Substitutions in a nanobody designed against a DUF7344 domain-containing protein

The target is a DUF7344 domain-containing protein from Natrarchaeobaculum sulfurireducens.

Target sequence: MESDSMTEHPIVDEDGLVRATCDLESLFRLLANDRRRQVAATLEAMADDCIDLEETLTAVATANGDSKADRDDWRVEFHHVHLPLFEDVGLMEYDEHTGTVRWYHCDVLTDVLSAVDADRSAVVR

Starting nanobody, numbered sequentially along the chain: EVQLVESGGGLVQAGGSLRLSCAASGSILTALVSGWYRQAPGKQRVVVASIFKDTKKGYSNSVKGRFTISRDNAKNTVYLQMNSLKPEDTAVYYCWLFINNDFLYWGQGTQVTVSS

Here is the predicted structure of the unmutated complex.
Amino acid sequence: MESDSMTEHPIVDEDGLVRATCDLESLFRLLANDRRRQVAATLEAMADDCIDLEETLTAVATANGDSKADRDDWRVEFHHVHLPLFEDVGLMEYDEHTGTVRWYHCDVLTDVLSAVDADRSAVVR
Amino acid sequence: EVQLVESGGGLVQAGGSLRLSCAASGSILTALVSGWYRQAPGKQRVVVASIFKDTKKGYSNSVKGRFTISRDNAKNTVYLQMNSLKPEDTAVYYCWLFINNDFLYWGQGTQVTVSS
């Protein structure tokens, strides 16, 4: 009798078609980084599923008060470290020719983001 | 901490209109995304309308041309004008805001029911 099968959650496209599944451990691991959480929250909140990646990265960096140099470092880091992690989970597909990402939705993502924010607020205090 | 209060839902006949309001207890000027999502019984959440950085509006394909999102920064309020309503628009509608770099806020939702 194994209960872990109940932790997988569908990742769906704009038509509601299941493209992948992920478990809570993978989502918590993905969202253990502040910048990944900010990107995920931004993209999950948008109605458009096909979004300009550079605009998103710039918006996150600006909201964090990054200098111009820090924004450049952030873009490099995202492409080399974070983007593959999002793609491995199934939430993101990057089109390098257009510079856009297709974002796929996962119902539990919002709940996980909320839970992590609550824990961080308690820890900070 | 920002609190959100949704209002304007209700029962309406197909073809009718409703305007949803989402009043925030604090400033929404720094919101990276302002938006509305809905969830019908047994369905996944769908973001139906969003504003990115106070300027770029987006809509799901199911509502394009019928719904209009707007925001009034002076009143700290986000609106969703819903026209030409269809029974498939029946859902609980939630507004949400991503502000203060780290926090997604959303309200308790407002029920919209469209009868045929």
């Amino acid at each position: 009798m194994e209960s872990d099968s109940m932790t997988e959650h569908p990742i769906v496209d704009e038509d509601g078609l299941v493209r992948a599944t992920c478990d809570l451990e993978s989502l918590f691991r993905l969202l253990a980084n502040d910048r990944r959480r900010q990107v995920a929250a931004t993209l999950e909140a948008m109605a458009d599923d096909c979004i300009d990646l550079e605009e998103t990265l710039t918006a996150v960096a600006t909201a964090n008060g990054d200098s111009k140099a820090d924004r450049d470092d952030w873009r490099v880091e995202f492409h080399h470290v974070h983007l593959p992690l999002f793609e491995d989970v199934g939430l993101m597909e990057y089109d390098e020719h257009t510079g856009t990402v297709r974002w796929y939705h996962c119902d539990v993502l919002t709940d996980v983001l909320s839970a992590v924010d609550a824990d961080r607020s308690a820890v900070v205090r | 901490e920002v609190q959100l209060v949704e209002s304007g839902g209700g029962l309406v006949q197909a073809g009718g209109s409703l305007r949803l309001s989402c009043a925030a207890s604090g400033s929404i000027l720094t919101a990276l995304v302002s938006g509305w999502y809905r969830q019908a019984p047994g369905k996944q959440r769908v973001v139906v309308a969003s504003i990115f950085k106070d300027t770029k509006k987006g809509y799901s394909n199911s509502v394009k041309g019928r719904f209009t999102i707007s925001r009034d920064n002076a009143k700290n309020t986000v609106y969703l004008q819903m026209n030409s309503l269809k029974p498939e628009d029946t859902a609980v509608y939630y507004c949400w805001l991503f502000i203060n770099n780290d926090f997604l806020y959303w309200g308790q939702g407002t029920q919209v029911t469209v009868s045929s």

All structures and effects on binding described here are computed predictions, not measurements.

In the first trial, with Phe52Leu and Leu104Ser in the binder, the predicted complex appears less stable than the starting baseline. Originally, Phe52 in CDR2 rests against target Thr42, Met46, Glu55 and Ala59, and Leu104 in CDR3 against target Ala41. The variant cannot be placed reliably, so its contacts offer no explanation. The baseline stands.

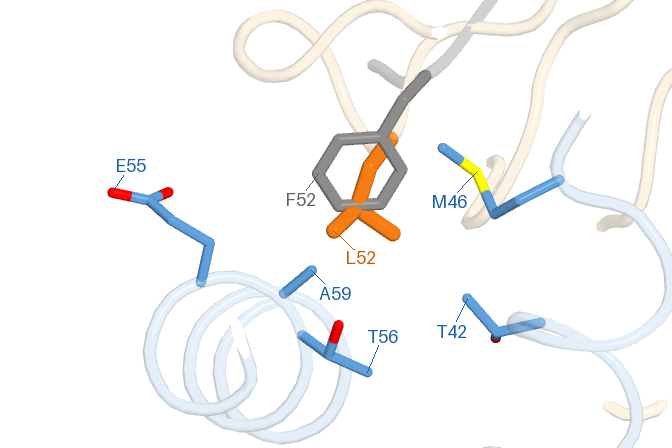
Phe52Leu near target Thr42, Met46, Glu55 and Ala59, with the old side chain gray, the new one orange and target residues blue. In every panel, a dashed line is a polar contact in that particular model; some don't hold up in repeat predictions, and the text doesn't count them.

Trial 2 combines Phe52Leu, Lys53Gly and Asp102Leu, which together leave predicted affinity higher. In a shifted pose, Leu52 retains target Met46, Glu55 and Ala59, while Gly53 gives up the lysine's contact with Ala59. Leu102 in CDR3 lies against target Arg120, which the aspartate only grazed, and binder Phe103 reaches target Ala41. Removing a negative charge may suit this acidic target, although no substitution is isolated. All three enter the baseline.

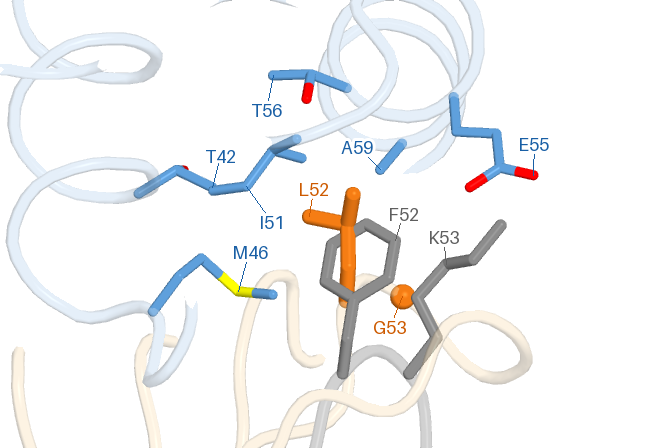
Phe52Leu and Lys53Gly near target Met46, Glu55 and Ala59.

When trial 3 introduces Lys57Ser, Leu102Glu and Leu104Ile, predicted affinity holds. The pose moves, and Glu102 exchanges the leucine's contact with target Arg120 for a faint one with Asp117. Neither Ser57 nor Ile104 engages the target steadily, and their predecessors did little more, so these positions seem to contribute little in this pose. The baseline is retained.

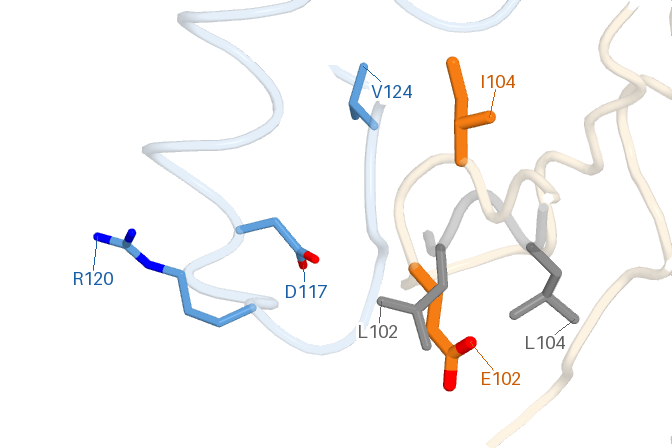
Leu102Glu and Leu104Ile near target Asp117, Arg120 and Val124.

The trial 4 mutant, Val33His with Leu52Thr and Gly58His, is predicted to be strongly affinity-reducing and is discarded. No dependable pose emerges. In the baseline, Val33 in CDR1 touches target Thr42 and Leu52 covers target Met46 and Ala59, while Gly58 is peripheral. More polar side chains may suit this largely nonpolar patch poorly.

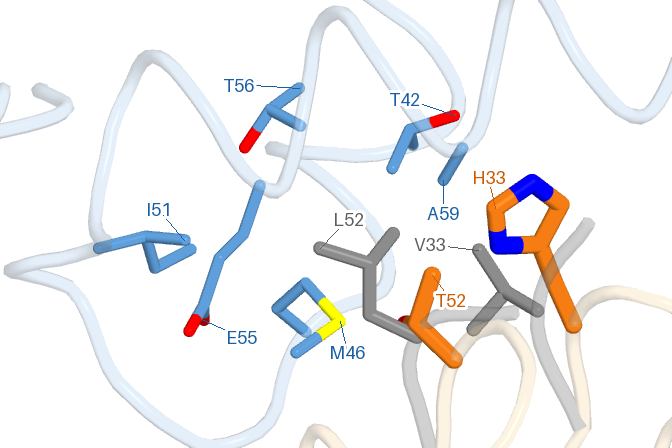
Leu52Thr and Val33His, overlaid on the baseline pose, near target Thr42, Met46 and Ala59.

Carrying Asp54Ala and Leu104Ser, the modelled complex of trial 5 appears about as stable as the baseline. Binder position 54 stays out of steady contact. Where Leu104 only brushed target Val124, Ser104 hydrogen bonds to target Asp117 through backbone and side chain. Binder Leu102 gains target Arg37 and Gln38, but binder Asn101 and Phe103 lose their contacts, possibly cancelling the benefit. Neither substitution is adopted.

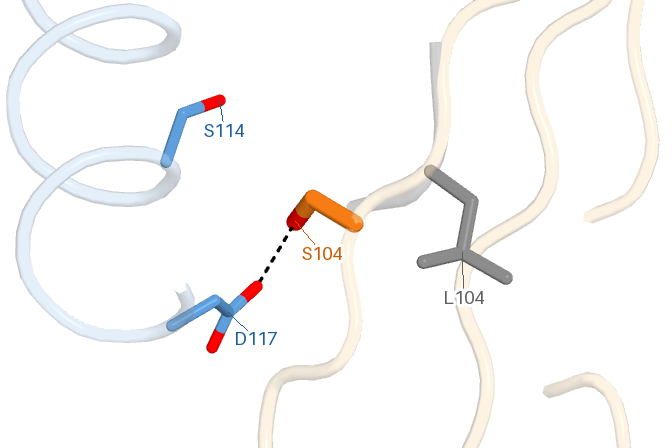
Leu104Ser near target Ser114 and Asp117, with the old binder overlaid on the new pose.

In trial 6, Leu32Glu and Tyr105Val would seem to lower predicted affinity. Leu32 in CDR1 sits on target Ala59 and Val60, whereas Glu32 reaches only Ala63. Val105 keeps little of the tyrosine's contact with target Val124. Both changes reduce hydrophobic packing, a plausible cause, and the baseline stays.

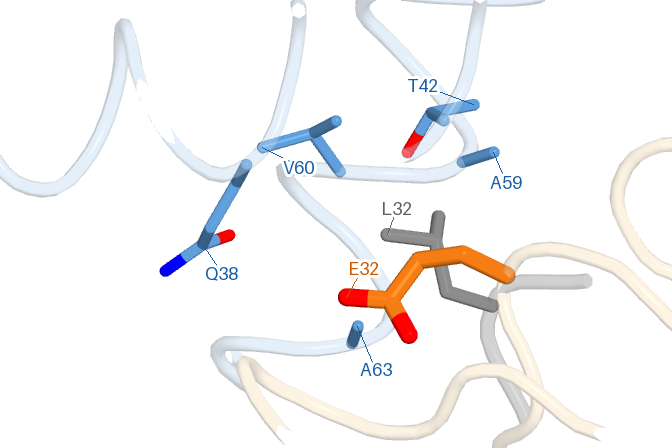
Leu32Glu near target Ala59, Val60 and Ala63.

With Gly58Arg and Leu102Phe in trial 7, predicted affinity falls sharply. Binder Gly58 had skimmed target Ala47 and Asp48, and Leu102 had leaned on target Arg120. Both replacements are bulkier and might not fit, but there is no trustworthy pose to confirm this. Both are dropped.

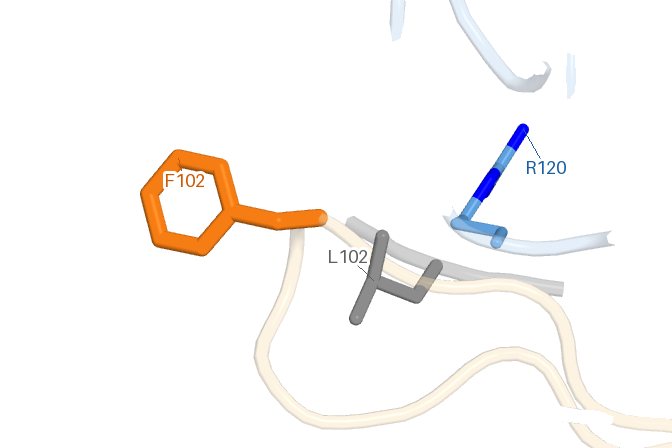
Leu102Phe, overlaid on the baseline pose, near target Arg120.

Trial 8 pairs Leu52Pro with Tyr59Arg, a combination predicted to be strongly affinity-reducing. Its placement is again uncertain. Binder Tyr59 hardly met target Ala47 and Asp48, but Leu52 was seated on target Met46, Glu55 and Ala59. Proline, which is shorter and restricts the backbone, could disturb that seating. The baseline is unchanged.

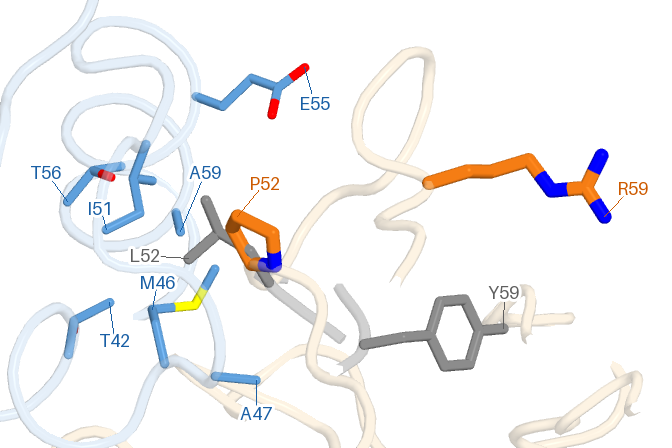
Leu52Pro and Tyr59Arg near target Met46, Ala47, Glu55 and Ala59.

Carrying Lys56Thr, Phe98Leu and Leu104Ser, the trial 9 complex is predicted to be more stable than the baseline. Thr56 in CDR2 hydrogen bonds to target Glu55, which the lysine scarcely reached. Leu98 preserves the phenylalanine's contact with target Ala41, and Ser104 again bonds to target Asp117. As the pose shifts, binder Asn100 bonds to target Gln38 and Ala63, while Asn101 and Phe103 lose contacts. Leu104Ser brought no gain in trial 5, so its partners probably matter. All three are carried forward.

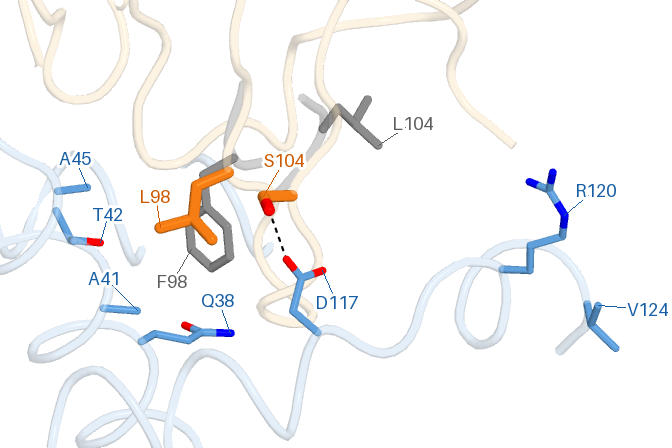
Phe98Leu and Leu104Ser near target Ala41 and Asp117.

In trial 10, Thr30Trp and Ile51Met leave predicted affinity about where it was. Trp30 in CDR1 makes fuller contact with target Ala63 than the threonine did, and Met51 remains as marginal to target Met46 as the isoleucine. Binder Asn100 loses a hydrogen bond to target Asn64, perhaps offsetting the added packing. Neither is kept.

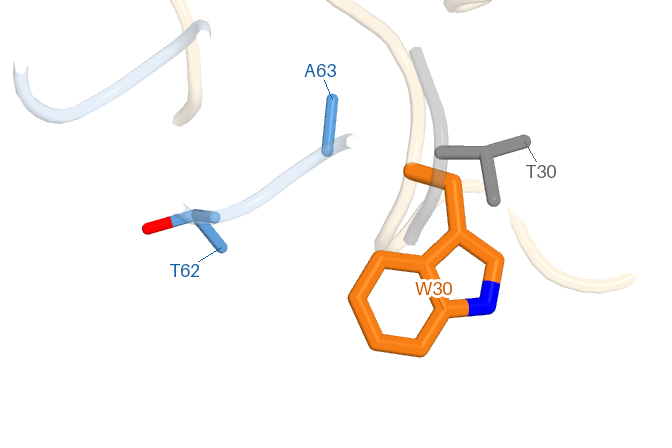
Thr30Trp near target Thr62 and Ala63.

When trial 11 introduces Leu52Ile, Tyr59Ala and Leu102Ala, predicted affinity falls. In an altered pose, Ile52 keeps target Met46 and gains Thr42 but loses Glu55, Thr56 and Ala59. Ala102 loses the leucine's contact with target Arg37 and Gln38, while binder position 59 stays peripheral. Binder Thr55 gains a hydrogen bond, but Thr56, Asn100 and Ser104 lose bonds. Leucine's shape and reach may fit these sites better, and the baseline stands.

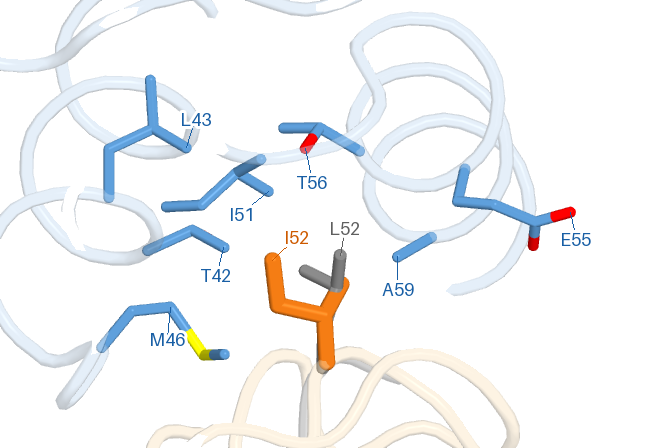
Leu52Ile near target Thr42, Met46, Glu55, Thr56 and Ala59.

The trial 12 mutant, Ile99Tyr with Phe103Arg, is classed as affinity-enhancing in the prediction. Binder position 99 has no steady contact before or after. Arg103 trades the phenylalanine's packing on target Val116 for a salt bridge with target Asp119. Charge pairing may help, although the tyrosine could also act indirectly on CDR3. Both join the baseline.

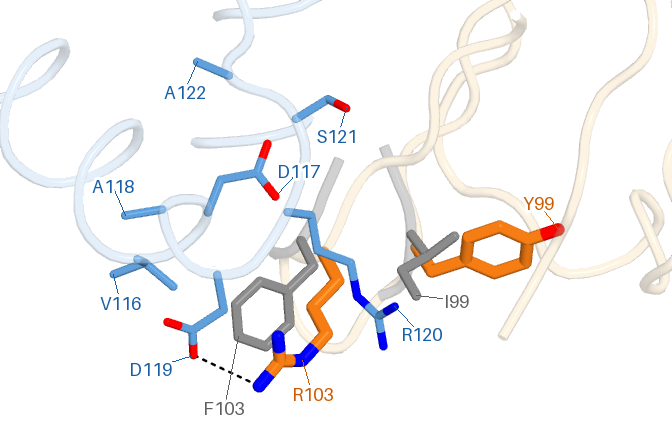
Phe103Arg and Ile99Tyr near target Val116 and Asp119.

Carrying Arg103Ser and Ser104Gly, the modelled complex of trial 13 appears about as stable as the baseline. The salt bridge to target Asp119 and the hydrogen bonds to target Asp117 disappear, leaving Ser103 grazing target Arg120. These polar links therefore seem dispensable, perhaps because water competes for them. The baseline is retained.

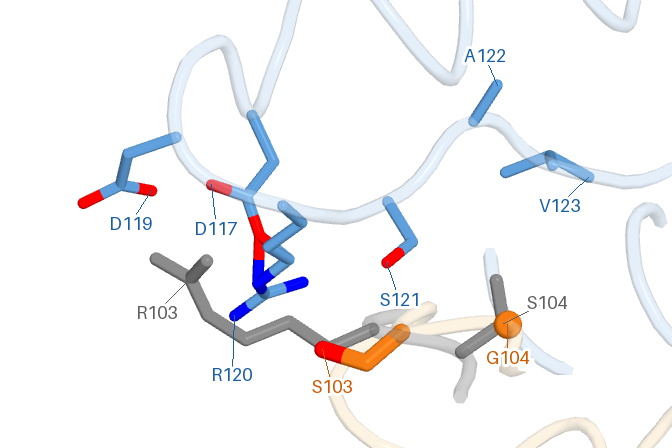
Ser104Gly and Arg103Ser near target Asp117, Asp119 and Arg120.

In trial 14, Leu32His and Ser50Leu leave predicted affinity much lower. His32 hydrogen bonds to target Gln38 and Thr42 but abandons the leucine's contact with Val60. Leu50 in CDR2 still touches target Met46 but lacks the hydroxyl that bonded to the backbone of target Ala47. The nearby salt bridge between binder Lys64 and target Asp48 also breaks. The new bonds apparently cannot compensate, and both substitutions are rejected.

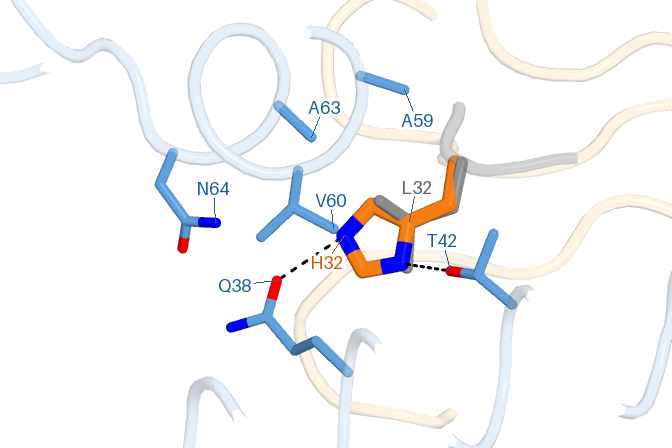
Leu32His near target Gln38, Thr42, Val60 and Ala63.

With Asp54Ala and Lys57Arg in trial 15, predicted affinity rises. Binder position 54, previously unengaged, now bonds through its backbone to target Glu55, as does binder Thr55. Leu52 gains target Thr42, while Arg57, like the lysine, remains marginal. Removing the aspartate may relieve repulsion from Glu55, but it gave no gain in trial 5, so context seems to matter. Both enter the baseline.

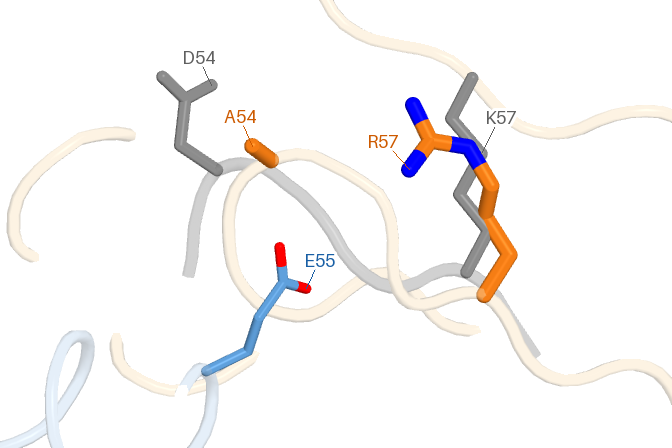
Asp54Ala and Lys57Arg near target Glu55.

Trial 16 combines Leu32Tyr, Ala54Arg and Tyr59Ala, and is predicted to be strongly affinity-reducing. No reliable pose results. Larger side chains might crowd target Gln38 and Val60, where Leu32 sat, or displace the Ala54 backbone from target Glu55. Binder Tyr59 was peripheral, and the cause remains unresolved. The baseline stands.

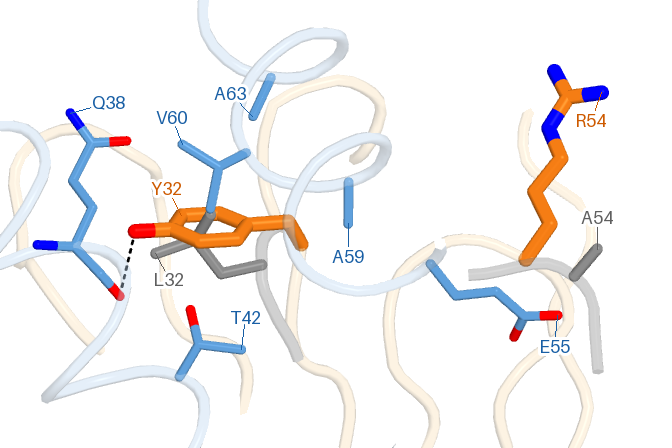
Leu32Tyr and Ala54Arg near target Gln38, Glu55 and Val60.

The best design overall comes from trial 15, with a confidently modelled interface and far higher predicted affinity than the start. It carries Phe52Leu, Lys53Gly, Asp54Ala, Lys56Thr, Lys57Arg, Phe98Leu, Ile99Tyr, Asp102Leu, Phe103Arg and Leu104Ser.

Final sequence: EVQLVESGGGLVQAGGSLRLSCAASGSILTALVSGWYRQAPGKQRVVVASILGATTRGYSNSVKGRFTISRDNAKNTVYLQMNSLKPEDTAVYYCWLLYNNLRSYWGQGTQVTVSS

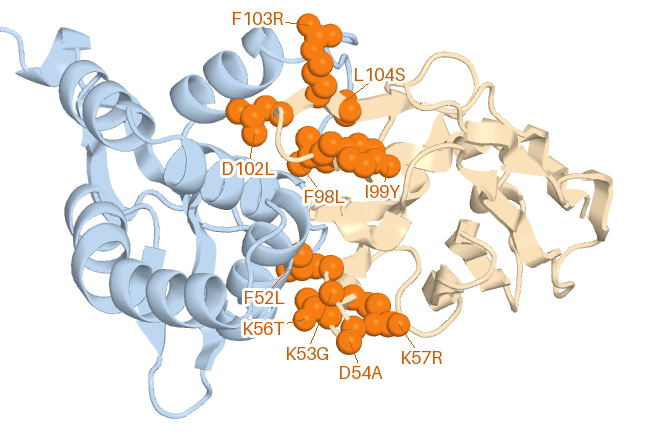
The final complex, with the target pale blue, the binder pale orange and side chains that differ from the start as orange spheres.

For this target, the predictions favor moderately sized aliphatic side chains against its helices: binder Leu32 on target Gln38 and Val60, Val33 and Leu52 on target Thr42 and Met46, Leu98 on target Ala41, and Leu102 on target Arg37, Gln38 and Val116. Binder Trp96 covers target Ala45, and framework Tyr37 and Trp106 meet target Val123.

Around this core, they favor small, uncharged residues that hydrogen bond: binder Ser50 to the backbone of target Ala47, positions 54 to 56 to target Glu55, and Asn100 to target Ala63 and Asn64. Binder Lys64 supplies a positive partner for target Asp48. Binder positions 103 and 104 appear more tolerant, and Arg103 finally rests on target Ala118 without its salt bridge.

The predictions argue against polar or aromatic replacements for binder Leu32, threonine, proline or isoleucine at 52, leucine at 50 and large residues at 58. Each was tried only alongside other substitutions, so these cautions remain inferences.